Mutating an antibody Fv against 8-oxo-dGTP diphosphatase

The target was an 8-oxo-dGTP diphosphatase from Alphaproteobacteria, a type of enzyme that hydrolyses oxidised nucleotides.

Target sequence: MTPSDNSATHFPVSIKGVIVHDGRVVLLRNERQEWELPGGKLELSESPTACLAREIAEELNISVEIDAVLDSWVYAIAPGINVLIVTYGCRVNGLGGMAISHEHKELATFALHDVAELNMPPGYKASIHAWAARLARETA

The site comprised a helical stretch from Thr49 to Glu58, a strand bearing Glu65 and Ile66, and loops at Glu43 to Ser45, Asn61 to Val64 and Val92 to Gly97.

Starting Fv: VH: EVQLVQSGAEVKKPGESLKISCKGSGYDFTKRFIGWVRQMPGKGLEWMGFINPKKSKINYAPSFQGQVTISADKSISTAYLQWSSLKASDTAMYYCARLEFTDGNALLDSWGQGTLVTVSS VL: DIQMTQSPSSLSASVGDRVTITCRASQSISRFLAWYQQKPGKAPKLLIYAASTLQSGVPSRFSGSGSGTDFTLTISSLQPEDFATYYCQQSYIMSFTFGQGTKVEIK

Backbone model:
């Protein structure tokens, strides 16, 4: 970021996806035992949906239908280090035989009612609840 | 302008090792995946797996896990497919292809010209 | 693994004919299906992705349809340069699978 006055502010951008199937959300566990949404850093000359598809393919070995933008916010990772998080709702017809790994706890699904208690940033929890609410309205 | 140029045809004997290459140009090599596809003589297309060159993360199709090694050297924009001990049944055409994500869809949008590998005694 | 079954395995047709090739997935793959053309001695060429979206530079006589398990590639008016083998490919699970191919011969 160049603070030379009227230049646009620049942020690293991370694109995250909320995948809900049969009342369960798909999450990944990092090395610090924290849960996070699948996704990752947006690259130059890459659309947000291409980024999310690429990250989900790499992390989860599947394709998903990328639907609505759910939320965006600036996440302060550390002093002076900020990332713009953008979350999307995603749809699947099934997880393609994706199994919950108990051994590594790197990939798991959680019932939506258990999300509040997870060790996970509140912005991700808010996005999960927002997507779940939209999906519930569709079936009501 | 996207190009994938593969190494030349190979004639080998069973038990020999082999490493074939796929050099990408016309795009940022580290921002797209490279996949490998086998086509046995007179047969259809078989997916072998892909590599993310930026992270060196590899996904093998189940039937090729342990049968080949996929790798990349991002400093020279090149992906590799390698056998430690060739079998006669490895005789095939091998294609590399760029794995692109367009409108949220994974697709193989650019293909190398193929490398014919012939393994016979 | 998701099995992709093409029909027919081969067909003969005349220039100008409408040609239809079908592809069936062993489970729903939503719209995550691509079609490729391969001419003898050449690499495959992407024609259609997302079941129905035409790749840039592909003639408009090619079209795709379907969702779920049943998909169709149509060539509205067959041309001499369309003599090739056509493959469908699922991209729903990243361990991709191709159909066995449909060889289109000019009668």
């Amino acid at each position: 970021m160049t603070p030379s006055d009227n230049s646009a502010t620049h942020f690293p951008v991370s694109i995250k996806g909320v995948i809900v199937h049969d009342g369960r959300v798909v999450l990944l566990r990092n090395e610090r035992q924290e849960w996070e949404l699948p996704g990752g850093k947006l690259e130059l000359s890459e659309s947000p949906t291409a980024c999310l598809a690429r990250e989900i393919a790499e992390e989860l070995n599947i394709s998903v239908e990328i639907d609505a933008v759910l939320d965006s916010w600036v996440y302060a990772i550390a002093p002076g280090i900020n990332v713009l998080i953008v979350t999307y709702g995603c749809r699947v017809n099934g997880l393609g035989g994706m199994a919950i790994s108990h051994e590594h706890k790197e990939l798991a699904t959680f019932a939506l009612h258990d999300v509040a208690e997870l060790n996970m940033p509140p912005g991700y929890k808010a996005s999960i609840h927002a997507w779940a609410a939209r999906l519930a309205r569709e079936t009501a | 302008e996207v190009q994938l140029v593969q190494s030349g045809a190979e004639v080998k004997k069973p038990g020999e090792s082999l490493k074939i290459s796929c050099k990408g140009s016309g795009y940022d090599f580290t921002k797209r995946f490279i996949g490998w596809v086998r086509q046995m003589p007179g047969k259809g297309l078989e997916w072998m797996g892909f590599i993310n060159p930026k992270k060196s993360k590899i996904n093998y199709a189940p039937s090729f896990q342990g049968q080949v090694t996929i790798s990349a050297d991002k400093s020279i924009s090149t992906a590799y497919l390698q056998w430690s001990s060739l079998k006669a049944s490895d005789t095939a055409m091998y294609y590399c292809a760029r794995l692109e994500f367009t409108d949220g869809n994974a697709l193989l949008d650019s293909w190398g010209q193929g490398t014919l590998v012939t393994v016979s005694s | 693994d998701i099995q992709m079954t093409q029909s027919p395995s081969s067909l003969s047709a005349s220039v100008g004919d409408r040609v239809t090739i079908t592809c069936r997935a062993s489970q729903s793959i939503s719209r995550f299906l691509a079609w490729y053309q391969q001419k003898p001695g050449k690499a495959p060429k992407l024609l259609i992705y997302a079941a129905s979206t035409l790749q840039s530079g592909v003639p408009s006589r090619f079209s795709g349809s379907g969702s779920g398990t049943d998909f169709t590639l149509t060539i509205s008016s067959l041309q001499p340069e369309d003599f090739a083998t056509y493959y469908c490919q699922q991209s729903y699970i990243m361990s991709f699978t191709f159909g066995q191919g449909t060889k289109v011969e000019i009668k």

All structures and outcomes here were computed, and none was measured. Numbering runs sequentially along each chain, and residues without a heavy-chain or light-chain label belong to the target. Each variant was compared with the parent, the best design up to that point.

The first variant carried light-chain Tyr92Arg. The tyrosine had hydrogen-bonded to the backbones of Ser63 and Gly94. The modelled interaction got stronger, and this variant became the parent. Arginine kept those bonds and added bonds to Asn93 and the Ser63 backbone, probably because its long side chain offers several donors to a loop with exposed acceptors.

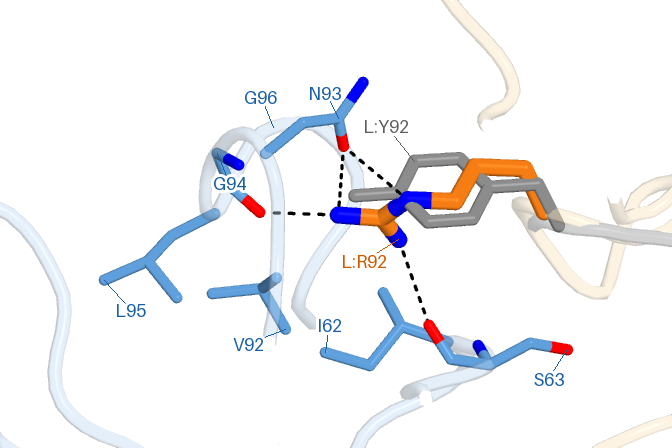
Light-chain Tyr92Arg beside Ser63, Asn93 and Gly94, with the old side chain gray, the new one orange and target residues blue. In every panel, a dashed line is a polar contact in that particular model; the description keeps to bonds found in a majority of the models.

Heavy-chain Lys31Ser replaced a lysine that lay against Glu43 and bonded to the Leu44 backbone. Predicted affinity was essentially unchanged, and the parent stayed. Serine only grazed Leu44, and heavy-chain Lys55 lost its salt bridges to Glu58 and Glu103, so these contacts seemed dispensable here.

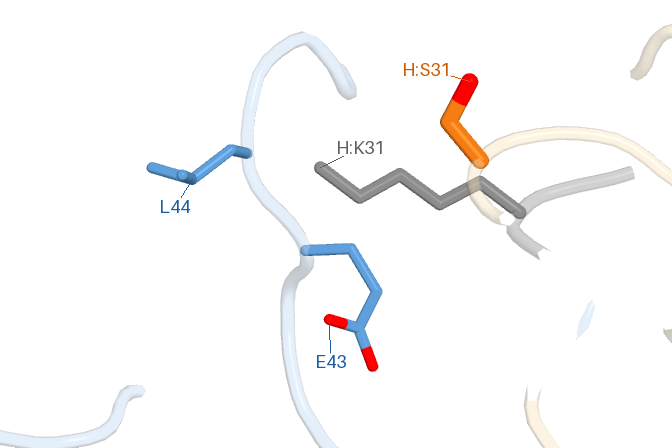
Heavy-chain Lys31Ser near Glu43 and Leu44.

Light-chain Phe32Tyr was combined with light-chain Arg92Tyr. The phenylalanine had rested on Ser63 and Val64, while the arginine bonded to Ser63, Asn93 and Gly94. The result was a large predicted loss, with no reliable placement of the Fv. Since the starting design had accommodated light-chain Tyr92, suspicion fell on the added hydroxyl at position 32, which may have lacked room or a partner.

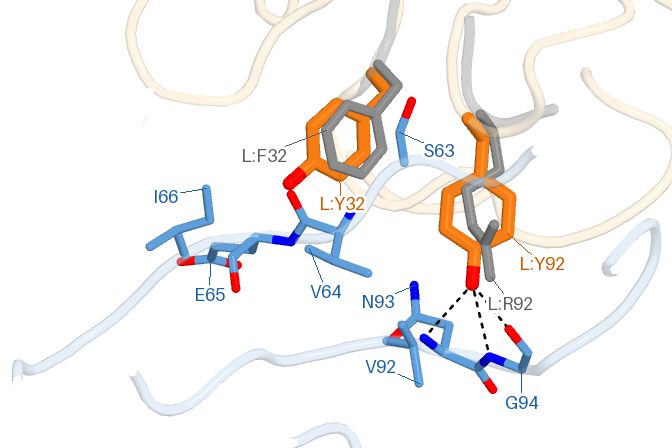
Light-chain Phe32Tyr and Arg92Tyr beside Ser63, Val64, Asn93 and Gly94.

Another variant joined heavy-chain Lys31Ser, Asn52His and Gly104Tyr. The lysine had contacted Glu43 and Leu44, the asparagine had bonded to Glu58, and the glycine had only skimmed the helix and the region from Ser63 to Ile66. It came out level in the prediction and was set aside. Histidine preserved the Glu58 bond, tyrosine settled against Glu65 and Ile66, and serine made no lasting contact. Heavy-chain Lys57 gained a bond to the Ser101 backbone while heavy-chain Lys55 lost Glu103, so gains and losses may have cancelled.

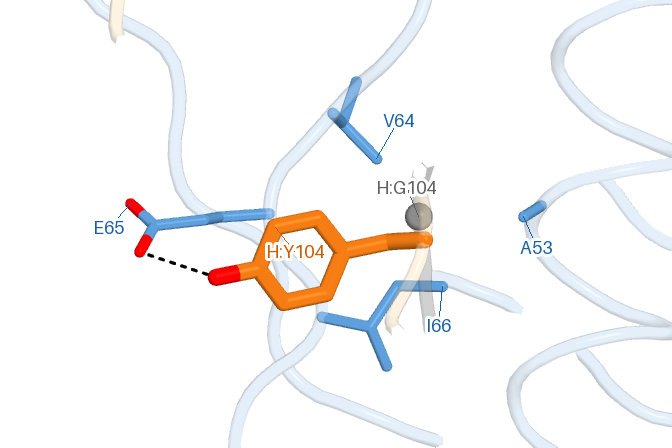
Heavy-chain Gly104Tyr near Val64, Glu65 and Ile66.

Heavy-chain Lys31Ser was then paired with light-chain Met94Phe. Besides the lysine's contacts with Glu43 and Leu44, this put in play a methionine lying against Ala57, Asn61, Ile62 and Ser63. The modelled interaction hardly moved, and the parent was retained. Serine was again out of contact. Phenylalanine covered the same residues and kept the backbone bond to Asn61, suggesting that either hydrophobic side chain fitted.

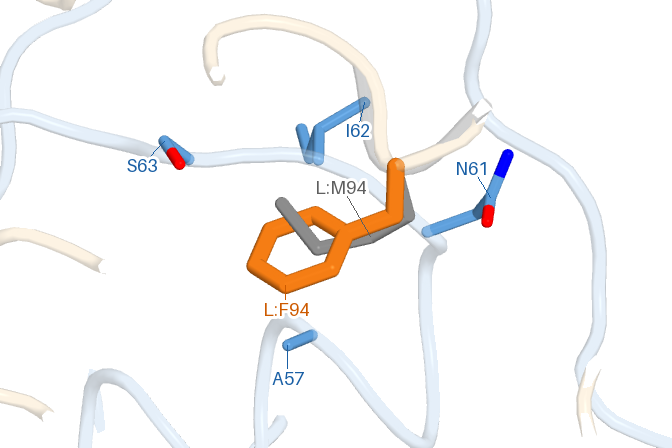
Light-chain Met94Phe against Ala57, Asn61, Ile62 and Ser63.

Heavy-chain Phe33Leu and Gly104Tyr altered a ring lying on Arg54 and Glu58 and the glycine that scarcely reached the target. This pair came out ahead in the prediction and became the parent. Leucine kept only the Arg54 contact, and tyrosine again lay against Glu65 and Ile66. Filling the space by the strand plausibly helped, but the tyrosine had also appeared in a neutral variant, so neither mutation could take sole credit.

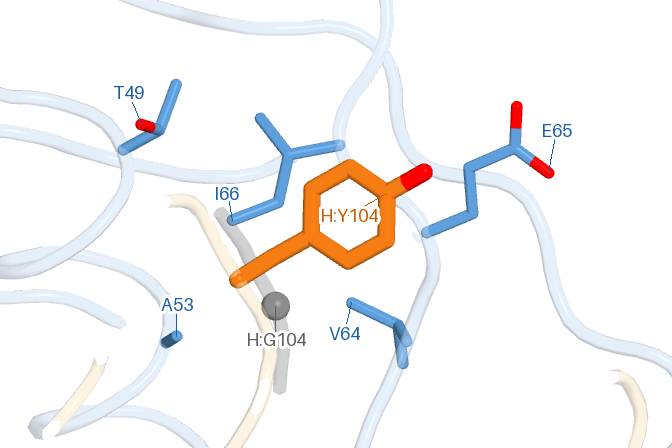
Heavy-chain Gly104Tyr among Ala53, Val64, Glu65 and Ile66.

Heavy-chain Phe101Ile came with light-chain Ser91Pro. The phenylalanine had covered Ala50, Ala53, Arg54 and Ala57, and the serine's backbone had bonded to Ser63. Predicted affinity was far lower, and no dependable binding geometry emerged. Isoleucine may have covered the alanine-rich helix face poorly, or proline, which has no backbone NH, may have distorted its loop.

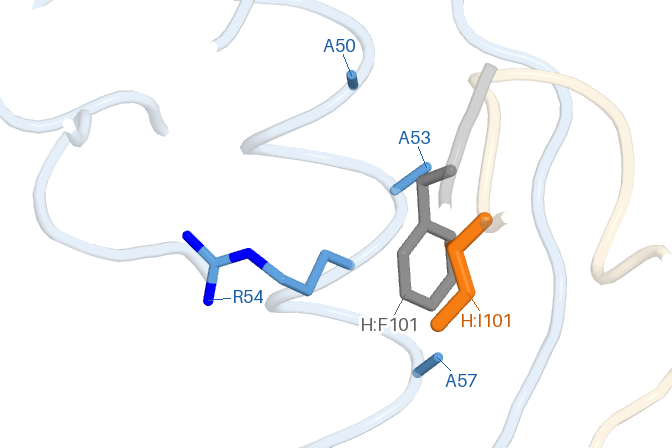
Heavy-chain Phe101Ile by Ala50, Ala53, Arg54 and Ala57.

Heavy-chain Lys54Ile and light-chain Ser30Glu changed a lysine salt-bridged to Glu43 and a serine that brushed Asn93. The modelled interaction got weaker, so both were dropped. Isoleucine held no contact, whereas glutamate leaned on Asn93 and bonded to its backbone, and heavy-chain Lys57 met His102. These additions apparently did not offset losing the salt bridge or bringing more negative charge to an acidic site.

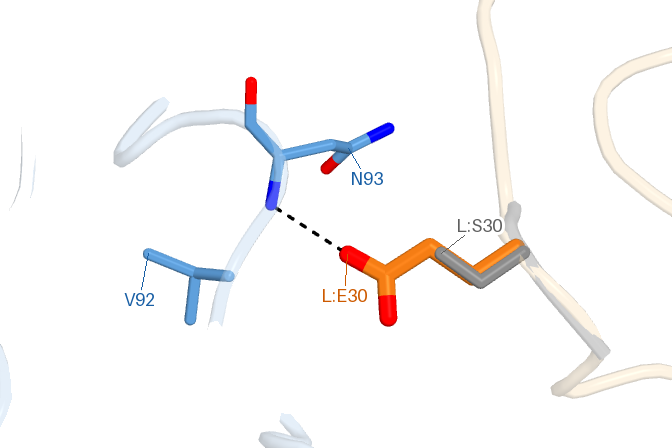
Light-chain Ser30Glu near Val92 and Asn93.

Heavy-chain Lys31Ser was tried alone on the current parent, where the lysine rested on Glu43 and Leu44. There was no clear predicted gain or loss, and it was not adopted. Serine just reached Ser45, again suggesting that the lysine contributed little.

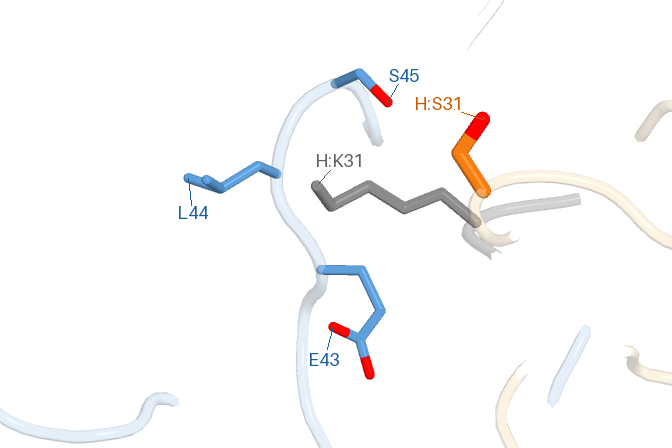
Heavy-chain Lys31Ser near Glu43, Leu44 and Ser45.

Heavy-chain Lys31Ser and Thr102Val were combined with light-chain Met94Phe. The lysine had lain on Glu43 and Leu44, the threonine had no stable target contact, and the methionine sat by Ala57 and Asn61 to Ser63. A predicted gain followed, and all three were carried forward. Serine grazed Leu44 and Ser45, valine stayed off the target, and phenylalanine reproduced the methionine's contacts. The contacts did not explain the gain. The other two mutations had been neutral on an earlier parent, which hinted at an indirect effect of valine without isolating it.

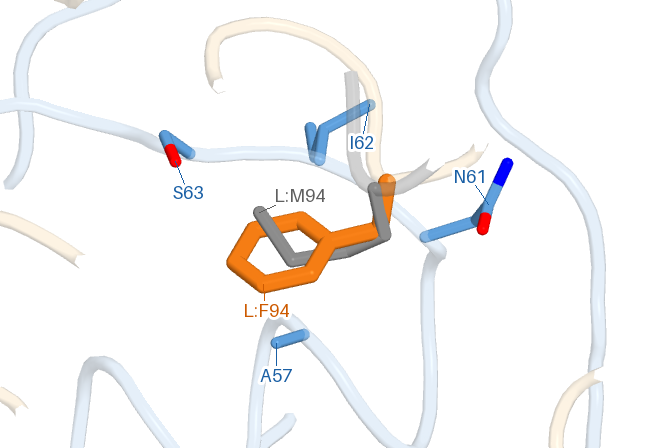
Light-chain Met94Phe beside Ala57, Asn61, Ile62 and Ser63.

Heavy-chain Tyr104Glu was tested with light-chain Ser91Leu and Arg92Tyr. The tyrosine had lain on Glu65 and Ile66, the serine had bonded to Ser63, and the arginine to Ser63, Asn93 and Gly94. The variant came out far behind in the prediction, and its position on the target was uncertain. Repulsion from Glu65, crowding near Ser63 and removal of the arginine could each have contributed.

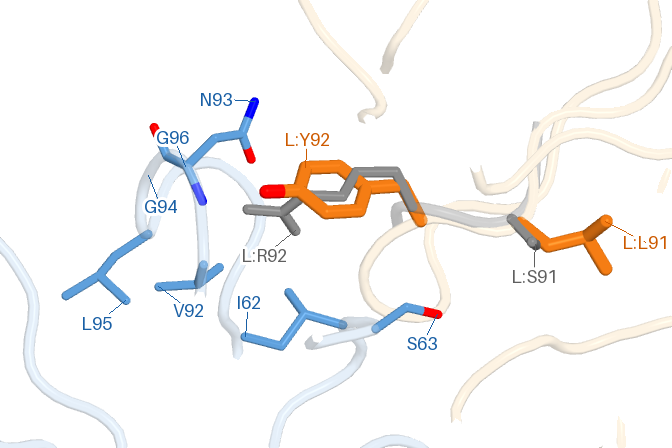
Light-chain Ser91Leu and Arg92Tyr, overlaid on the earlier design's pose, near Ser63, Asn93 and Gly94.

Heavy-chain Tyr104Asn and light-chain Ser91Ile replaced the ring on Glu65 and Ile66 and the serine bonded to Ser63. Predicted affinity fell steeply. Asparagine touched Ile66 and bonded to its backbone but left Glu65, and heavy-chain Asp103 lost its bond to Thr49. Isoleucine kept the backbone bond to Ser63, so any harm from it more likely came from its bulk.

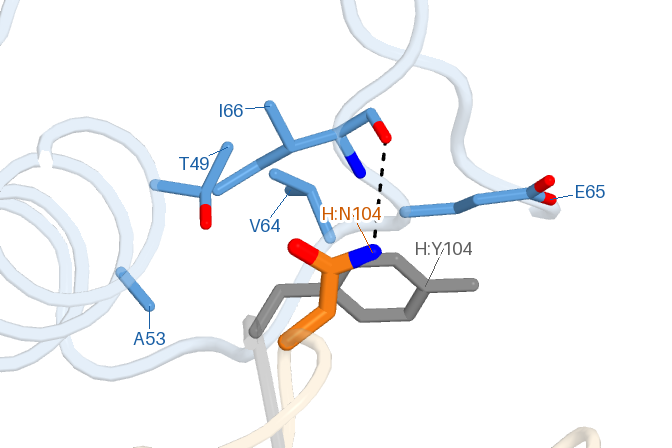
Heavy-chain Tyr104Asn near Thr49, Glu65 and Ile66.

Heavy-chain Leu33Arg and Tyr104Arg changed the leucine on Arg54 and the tyrosine on Glu65 and Ile66. The modelled interaction became much weaker. Heavy-chain Arg33 formed salt bridges with Glu43 and Glu58 but sat against the like-charged Arg54, while heavy-chain Arg104 touched Thr49 and Ile66 and bonded to the latter's backbone. Meanwhile heavy-chain Lys54, Lys55 and Asp103 lost contacts with Glu43, Glu58 and Thr49, respectively. The new charges seemed to displace existing interactions while adding repulsion.

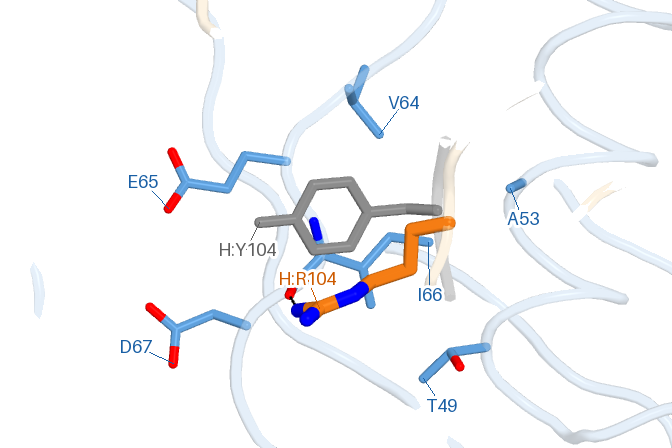
Heavy-chain Tyr104Arg near Thr49, Glu65 and Ile66.

Heavy-chain Asn59Ile and Asp103Glu altered an asparagine in faint contact with Ala57 and Asn61 and an aspartate bonded to Thr49. The prediction was about even, and the parent stood. Isoleucine remained marginal, near Glu58 and Asn61, and glutamate bonded through its backbone to Thr49 and Ala50, perhaps an equal trade.

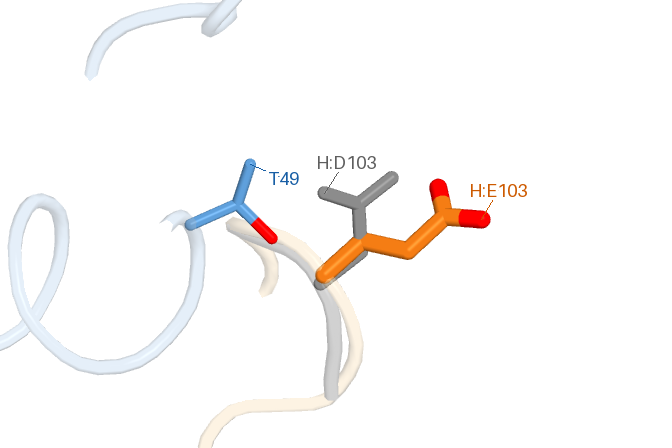
Heavy-chain Asp103Glu next to Thr49.

Heavy-chain Asp103Pro was combined with light-chain Phe32Ala and Ser91Asn. The aspartate had bonded to Thr49, the phenylalanine had covered Ser63 and Val64, and the serine had bonded to Ser63. The predicted loss was large. Proline and alanine only brushed Thr49 and Ser63, respectively, though asparagine kept the backbone bond. Heavy-chain Tyr104 also left Ile66, and light-chain Ser28 and Arg92 lost bonds to Asn93, suggesting a general loosening.

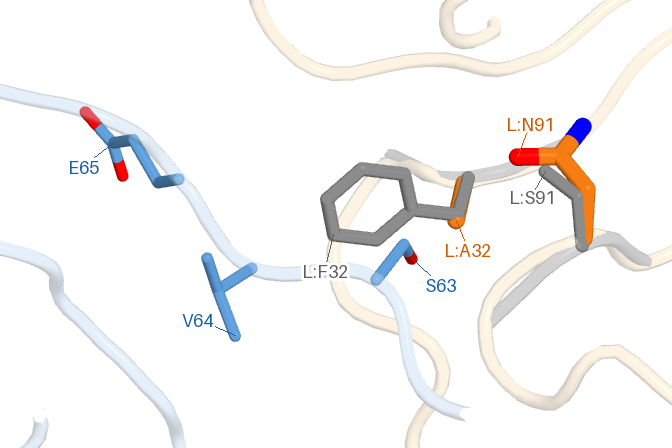
Light-chain Phe32Ala and Ser91Asn near Ser63, Val64 and Glu65.

The best design carried heavy-chain Lys31Ser, Phe33Leu, Thr102Val and Gly104Tyr with light-chain Tyr92Arg and Met94Phe. It came out far ahead of the start in the prediction, with a confidently modelled interface.

Final Fv: VH: EVQLVQSGAEVKKPGESLKISCKGSGYDFTSRLIGWVRQMPGKGLEWMGFINPKKSKINYAPSFQGQVTISADKSISTAYLQWSSLKASDTAMYYCARLEFVDYNALLDSWGQGTLVTVSS VL: DIQMTQSPSSLSASVGDRVTITCRASQSISRFLAWYQQKPGKAPKLLIYAASTLQSGVPSRFSGSGSGTDFTLTISSLQPEDFATYYCQQSRIFSFTFGQGTKVEIK

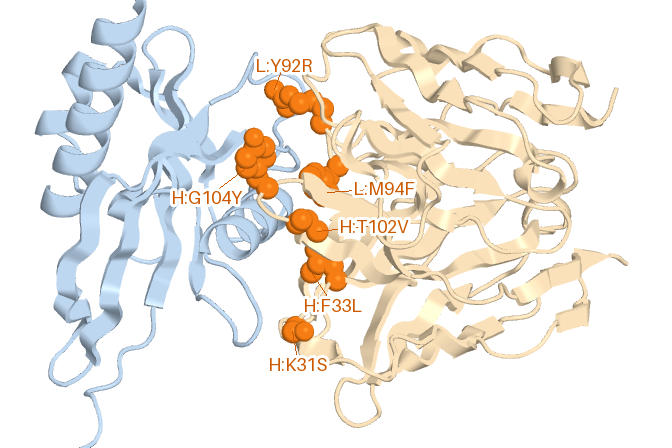
The final complex, with the target pale blue, the binder pale orange and side chains that differ from the start as orange spheres.

For this target, the predictions favored aromatic cover from heavy-chain Phe101 on the helix face, heavy-chain Tyr104 on Glu65 and Ile66, and light-chain Phe32 on Ser63 and Val64. They favored backbone bonds from light-chain positions 91, 92 and 94 to Ser63 and Asn61, with a small serine at 91, an arginine reaching Asn93 at 92, and phenylalanine or methionine at 94. On the heavy chain, they favored Lys54 facing Glu43, a hydrogen-bonding residue at 52 for Glu58, an uncharged leucine at 33 against the target's Arg54, and aspartate or glutamate at 103 by Thr49.

The changes to avoid, judging by the predicted losses, were replacing those three aromatics, putting proline or larger residues at light-chain 91, removing the lysine facing Glu43, and placing positive charge against Arg54 from heavy-chain 33. Each of these was tested only alongside other mutations, so their individual costs remained uncertain.